Substitutions in an antibody Fv against a Pantoea DUF2541 family protein

Target, a DUF2541 family protein from Pantoea: MLKKIILITSLIGLSAPAFAATQCGPFNLRTDKSGWFSVNGERAKTQKITFSKEKGDYANATVKLLVKNSKAPGMVDMELTNLEGKGLLRAQIVRTSQSQIRIRGLYDCEPAK

Starting Fv: VH: QVQLQESGPGLVKPSETLSLTCTVSGFTLSGSFVHWVRQAPGKGLEWLGVILTPDYQEYNTPFTSRLTISVDTSKNQFSLKLSSVTAADTAVYYCARSHNGAFDHWGQGTLVTVSS VL: EIVLTQSPDFQSVTPKEKVTITCRASQSVYRFLHWYQQKPDQSPKLLIKHNDQLVSGIPSRFSGSGSGTDFTLTINSLEAEDAATYYCQQSFIYPLTFGQGTKLEIK

The site lay mostly on target strands, where Leu88 and Leu106 offered a hydrophobic patch among the charged Lys86, Arg90, Arg104 and Asp108. Target loops added Gly25, Pro26, Lys71 and Glu110. Numbering is sequential along each chain, not by an antibody scheme.

At the start, heavy-chain Phe33, Leu52 and Tyr56 covered the leucine patch, while heavy-chain Glu58 and Asn100 made polar contacts. Light-chain Tyr30, Phe32 and Phe92 met the target loops, and light-chain Tyr94 lay along target residues 104 to 106.

All structures and outcomes here came from computed predictions of the interface, not from measurements. Each design was compared with its parent, the best design up to that point.

1. Light-chain Phe32→His was far inferior by the score. In the parent, this CDR-L1 ring rested against target Gly25 and Pro26; with histidine, the complex could not be modelled reliably. Glycine and proline offer a surface suited to a flat, nonpolar ring, so the smaller, more polar imidazole was probably a poor replacement.

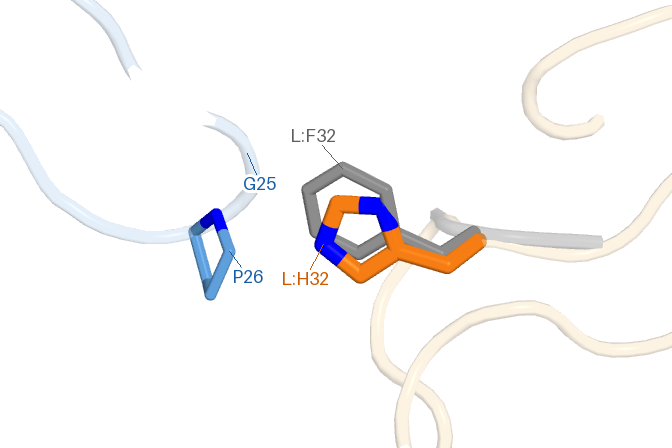
Light-chain Phe32→His laid onto the parent's pose, with the old side chain gray, the new one orange, and target Gly25 and Pro26 blue. Here and below, any dashes link polar atoms that lie close in one sampled model; the text follows the consensus of the predictions, so the two can differ.

2. Heavy-chain Glu58→Asp was computed to be favorable. The CDR-H2 glutamate had lain against target Arg104 and formed a salt bridge with it. Aspartate preserved that arrangement and also paired with target Arg102. The charge was unchanged, so the shorter side chain may have positioned its carboxylate better among the arginines. This design became the parent.

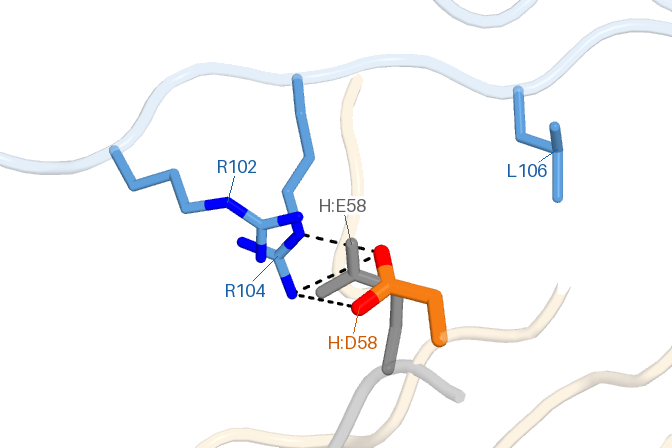
Heavy-chain Glu58→Asp with target Arg102, Arg104 and Leu106.

3. Heavy-chain Phe33→Leu with heavy-chain Asn100→Ser was inferior by the score. Phenylalanine in CDR-H1 had spanned target Leu88, Leu106, Tyr107 and Asp108, whereas leucine reached only Leu106 and Asp108. Serine in CDR-H3 kept asparagine's hydrogen bonds to target Asp108 and Glu110. Reduced packing was the visible cost, although the pair did not isolate either substitution.

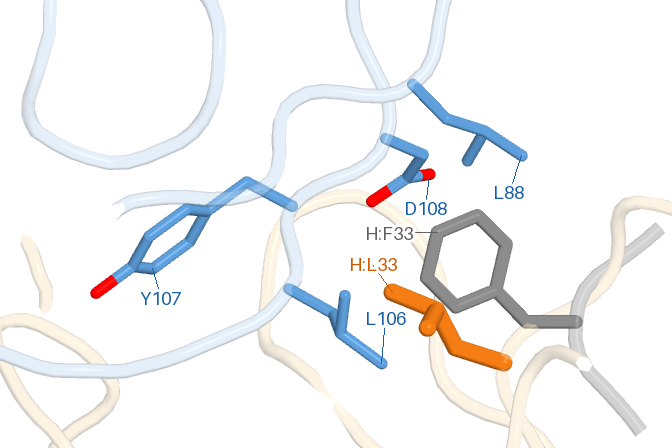
Heavy-chain Phe33→Leu with target Leu88, Leu106, Tyr107 and Asp108.

4. Light-chain Tyr94→Asn was computed to be unfavorable. This CDR-L3 position kept its backbone-to-backbone hydrogen bond with target Arg104 and still touched Arg104 and Gly105, but lost its packing and hydrogen bond with target Leu106. A new backbone hydrogen bond between heavy-chain Asp55 and target Arg90 did not compensate. A short polar amide was probably poor cover for the target leucine.

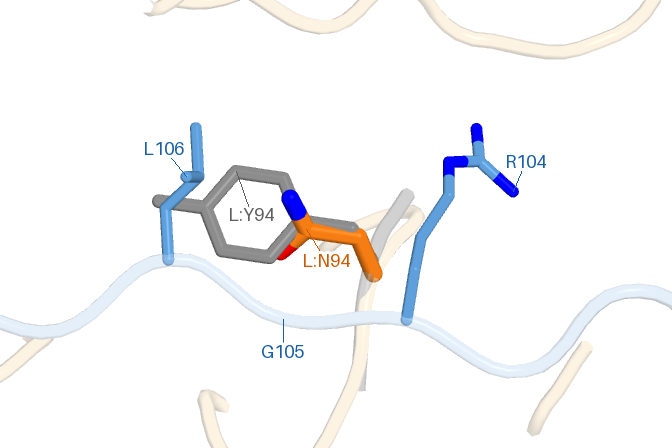
Light-chain Tyr94→Asn with target Arg104, Gly105 and Leu106.

5. Together, light-chain Tyr30→Phe and Ile93→Val gave a design inferior by the score. The CDR-L1 ring still lay against target Lys71 without its hydroxyl. In CDR-L3, isoleucine had packed against target Ile103, while the shorter valine only grazed Ile103 and Arg104. That looser hydrophobic contact may have mattered, though the hydroxyl's role was not separated out. Heavy-chain Tyr56 gained a hydrogen bond to target Glu79 without rescuing the pair.

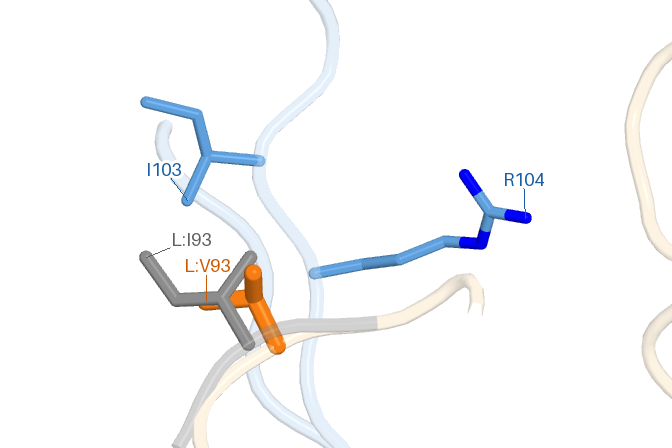
Light-chain Ile93→Val with target Ile103 and Arg104.

6. Heavy-chain Tyr56→Gln plus light-chain Ile93→Val was computed to be strongly unfavorable, and no dependable binding pose emerged. In the parent, the CDR-H2 tyrosine hydrogen-bonded to target Thr81 and leaned on Thr81 and Leu88. Glutamine can form hydrogen bonds but lacks a broad aromatic face. Since the same valine accompanied a milder loss in design 5, the missing ring was the likelier cause.

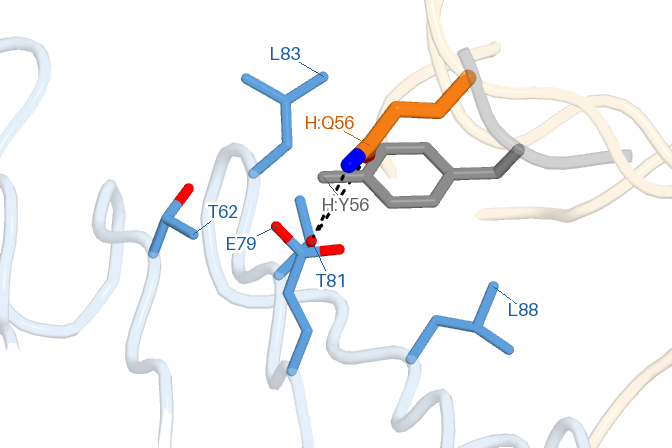
Heavy-chain Tyr56→Gln with target Thr62, Glu79, Thr81, Leu83 and Leu88.

7. Heavy-chain Gly31→Asp came out inferior by the score. The CDR-H1 glycine only brushed target Lys86, and aspartate did no more, forming no salt bridge despite the opposite charge. The contacts did not explain the loss, but they showed that placing an acid near a lysine need not produce an ion pair.

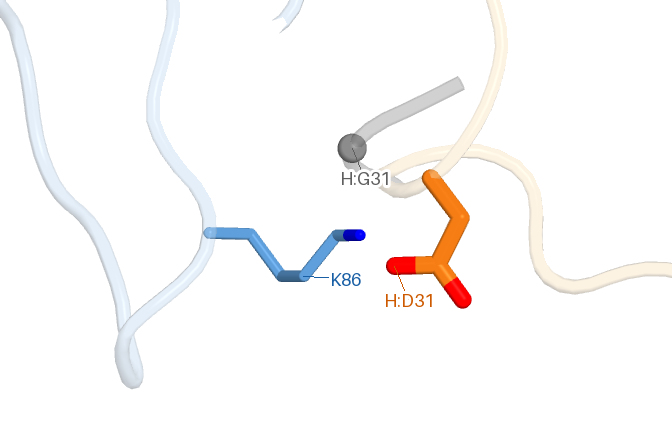
Heavy-chain Gly31→Asp beside target Lys86.

8. Light-chain Leu96→His was computed to be highly unfavorable. This CDR-L3 leucine had no consistent contact with the target, yet the variant could not be placed with confidence. This part of an Fv commonly packs between the heavy and light domains, so a polar ring may have disturbed the support beneath the binding loops.

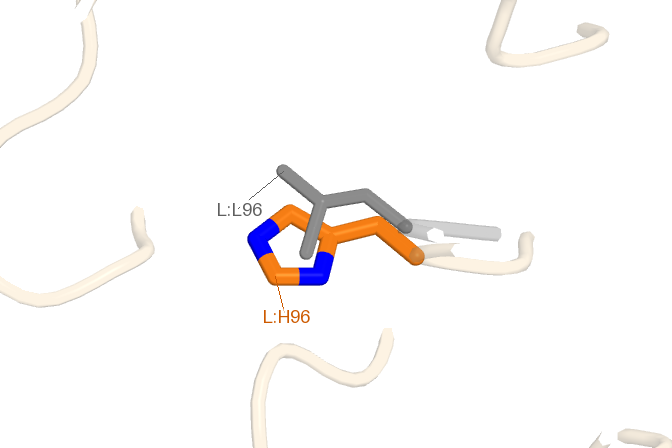
Light-chain Leu96→His, with no target residue near enough to draw.

9. Combining heavy-chain Gly101→Arg with light-chain Tyr94→Arg made a design far inferior by the score. The CDR-H3 glycine had just reached target Asp108, and the tyrosine had run along target Arg104, Gly105 and Leu106. The variant gave no trustworthy pose. Crowding where glycine had been, or a positive charge beside target Arg104, could each have been responsible.

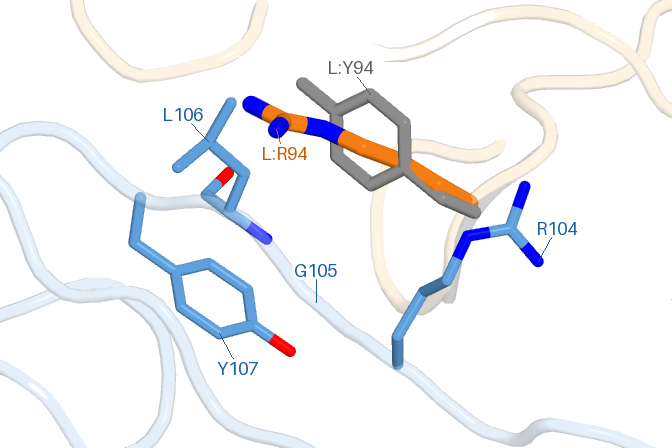
Light-chain Tyr94→Arg laid onto the parent's pose, with target Arg104 through Tyr107.

10. Light-chain Phe32→Tyr and Tyr94→Asn were jointly computed to be unfavorable. The new tyrosine preserved the ring's contact with target Gly25 and Pro26 and added a hydrogen bond to the Gly25 backbone. Heavy-chain Tyr56 also gained one to target Glu79. Asparagine, however, held only target Arg104, giving up Gly105 and Leu106. As in design 4, extra hydrogen bonds apparently did not make up for lost strand coverage.

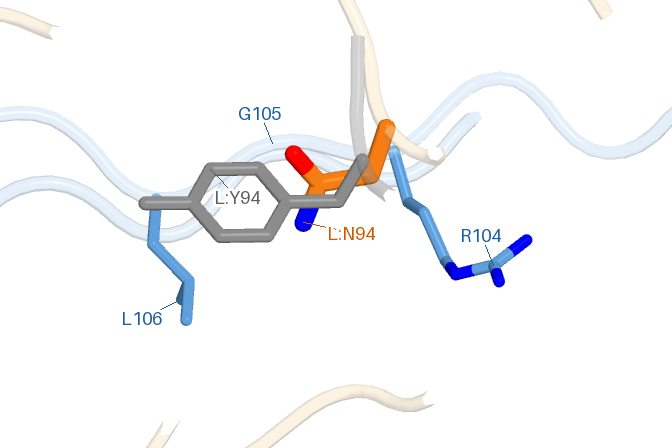
Light-chain Tyr94→Asn beside target Arg104, Gly105 and Leu106.

11. Heavy-chain Tyr56→Thr with light-chain Pro95→Met was inferior by a wide margin in the score, and its pose was uncertain. Threonine was probably too short to replace tyrosine against target Thr81 and Leu88. The proline had scarcely met target Arg104, but its constrained backbone may have set the shape of CDR-L3. Either loss could have contributed.

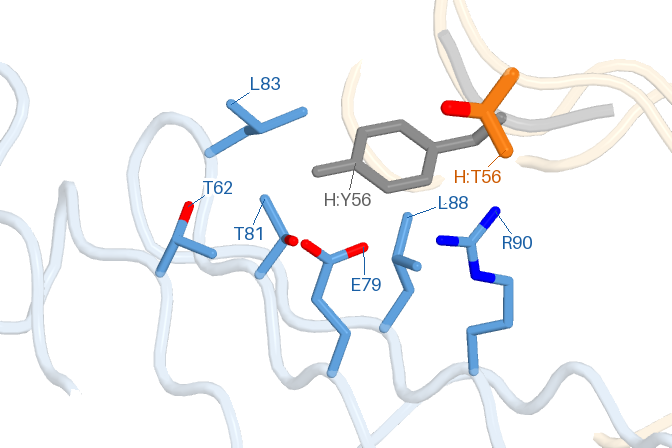
Heavy-chain Tyr56→Thr laid onto the parent's pose, with target residues including Thr81, Leu88 and Arg90.

12. Heavy-chain Phe33→Leu and Tyr56→Pro were computed to be unfavorable as a pair. Leucine retained target Leu88, Leu106 and Asp108 but lost Tyr107. Proline made no lasting contact, so tyrosine's interactions with target Thr81 and Leu88 disappeared. The larger contact change was at heavy-chain position 56, again suggesting, without isolating, a role for its ring.

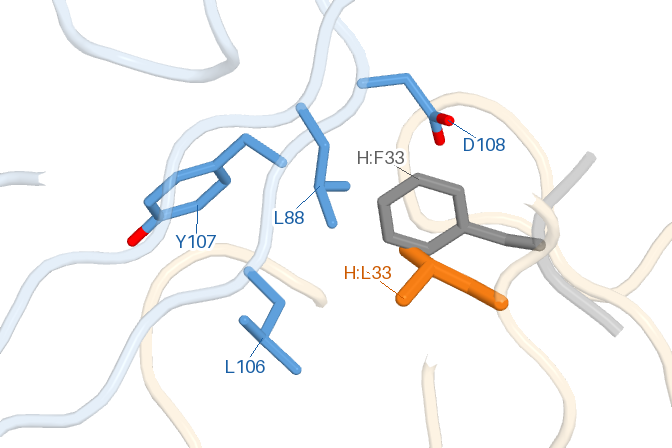
Heavy-chain Phe33→Leu beside target Leu88, Leu106, Tyr107 and Asp108.

13. With heavy-chain Phe33→Gly and Asp58→Phe, the design was far inferior by the score and lacked a reliable pose. Glycine removed the side chain covering target Leu88 and Leu106, while phenylalanine removed the charge paired with target Arg102 and Arg104. Giving up hydrophobic packing and charge complementarity together plausibly explained the size of the drop.

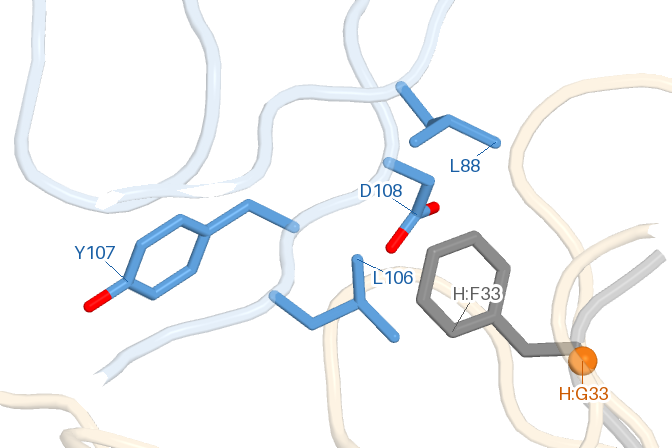
Heavy-chain Phe33→Gly laid onto the parent's pose, with target Leu88, Leu106, Tyr107 and Asp108.

14. Light-chain Pro95→Tyr alone was computed to be strongly unfavorable. Proline's marginal contact with target Arg104 gave way to no persistent contact, and heavy-chain His99 switched its hydrogen bond from target Glu110 to Asp108. These modest changes hardly explained so large a loss. More likely, proline held CDR-L3 in a shape that presented its neighbors to the target strand.

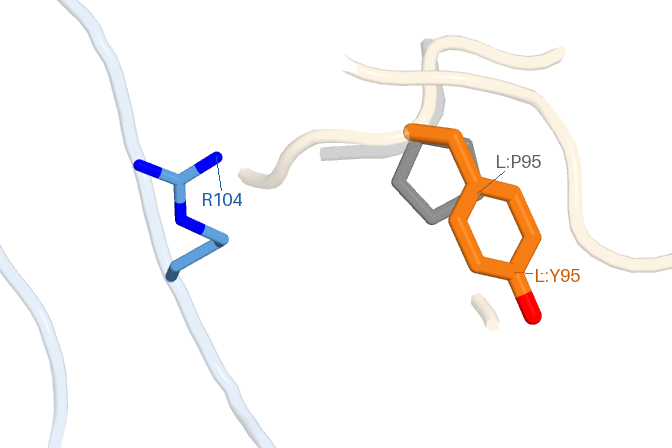
Light-chain Pro95→Tyr with target Arg104.

15. Heavy-chain Asn100→Tyr was about level with the parent by the score. The backbone hydrogen bond to target Asp108 survived, while the hydrogen bond to target Glu110 was exchanged for packing against Asp108 and Glu110. Heavy-chain His99 also lost its bond to that glutamate. Added surface contact may have offset the polar losses, and the substitution was not carried forward.

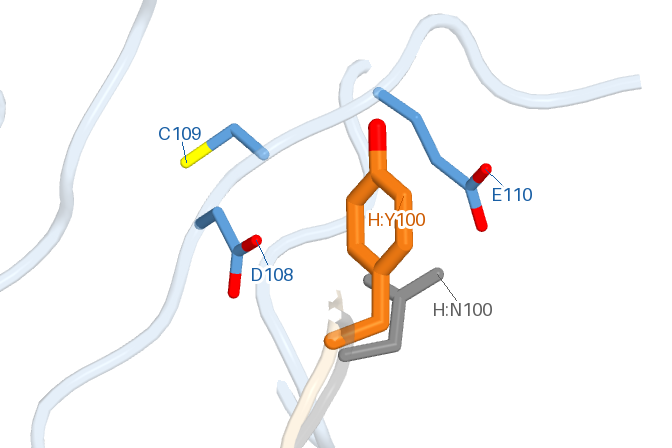
Heavy-chain Asn100→Tyr with target Asp108, Cys109 and Glu110.

16. Heavy-chain His99→Lys with light-chain Tyr94→Leu was superior by the score. Leucine kept the backbone pairing with target Arg104 and, unlike asparagine, packed against Leu106 as well as Arg104, though tyrosine's Gly105 contact and Leu106 hydrogen bond were gone. The CDR-H3 lysine gave up histidine's bond to target Glu110 and sat near the like-charged target Lys86. Light-chain Tyr30 and Ile93 also lost their packing against target Lys71 and Ile103, respectively. The contacts therefore did not explain the gain, and neither substitution could be credited alone. Both entered the parent.

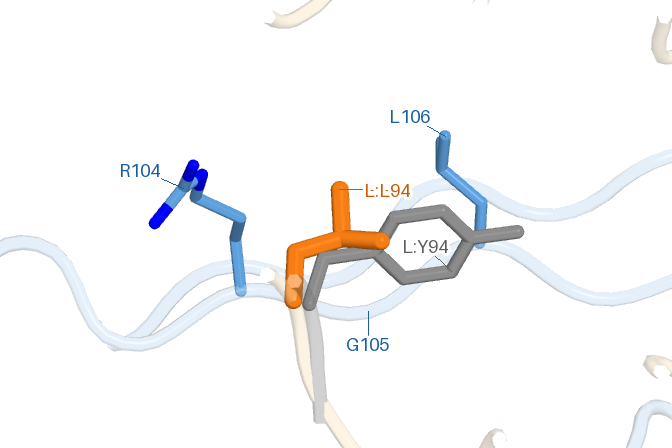
Light-chain Tyr94→Leu with target Arg104, Gly105 and Leu106.

17. Heavy-chain Phe33→Leu plus light-chain Tyr30→Glu was computed to be favorable. Tyrosine had by now only skimmed target Lys71, and glutamate formed a salt bridge with it. Leucine kept target Leu88 and Leu106 while releasing Tyr107 and Asp108. Since this leucine had appeared in unfavorable designs 3 and 12, the salt bridge was the more plausible benefit, though the parent differed and neither substitution was tested alone. Both were kept.

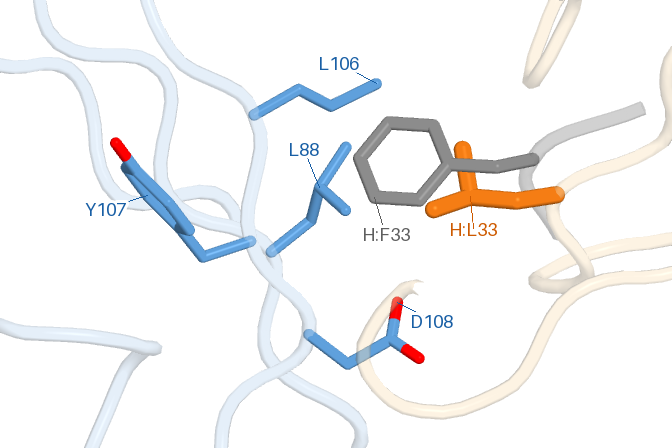
Heavy-chain Phe33→Leu shown with target Leu88, Leu106, Tyr107 and Asp108.

Design 17 was the best overall, far superior to the start by the score, with a confidently predicted interface. It carried heavy-chain Phe33→Leu, Glu58→Asp and His99→Lys, and light-chain Tyr30→Glu and Tyr94→Leu.

Final Fv: VH: QVQLQESGPGLVKPSETLSLTCTVSGFTLSGSLVHWVRQAPGKGLEWLGVILTPDYQDYNTPFTSRLTISVDTSKNQFSLKLSSVTAADTAVYYCARSKNGAFDHWGQGTLVTVSS VL: EIVLTQSPDFQSVTPKEKVTITCRASQSVERFLHWYQQKPDQSPKLLIKHNDQLVSGIPSRFSGSGSGTDFTLTINSLEAEDAATYYCQQSFILPLTFGQGTKLEIK

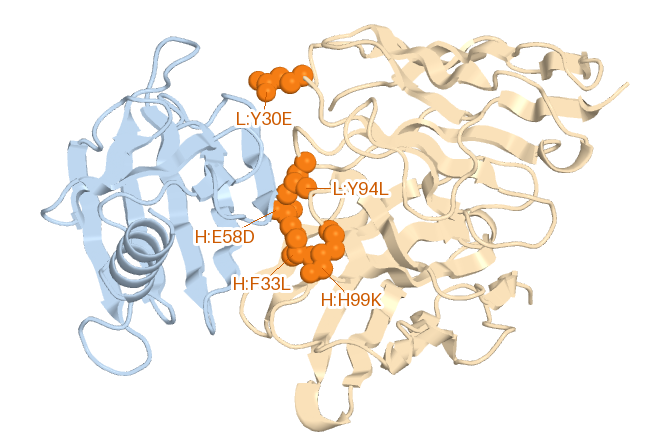
The whole final complex, with the target pale blue, the binder pale orange, and side chains that differ from the start as orange spheres.

Against this target, the predictions favored hydrophobic cover over Leu88 and Leu106. In the final design it came from heavy-chain Leu33, Val50, Leu52 and Tyr56 and light-chain Leu94. Leucine could stand in for an aromatic ring at heavy-chain 33 and light-chain 94, at least alongside the accompanying substitutions. The target's Gly25–Pro26 loop suited the nonpolar rings of light-chain Phe32 and Phe92.

Around that cover, the predictions favored acids that actually reached basic residues: heavy-chain Asp58 at target Arg104 (its Arg102 bridge was absent from the final model) and light-chain Glu30 at target Lys71. Backbone hydrogen bonds tied light-chain Leu94 to target Arg104, light-chain Phe92 to target Tyr107, and heavy-chain Asn100 to target Asp108, the last position also tolerating tyrosine.

The predictions argued against histidine at light-chain 32 or 96, asparagine at light-chain 94, aspartate at heavy-chain 31 and, from paired substitutions only, losing the ring of heavy-chain Tyr56. They also favored keeping light-chain Pro95 and Leu96, which made little or no target contact but probably supported the residues that did.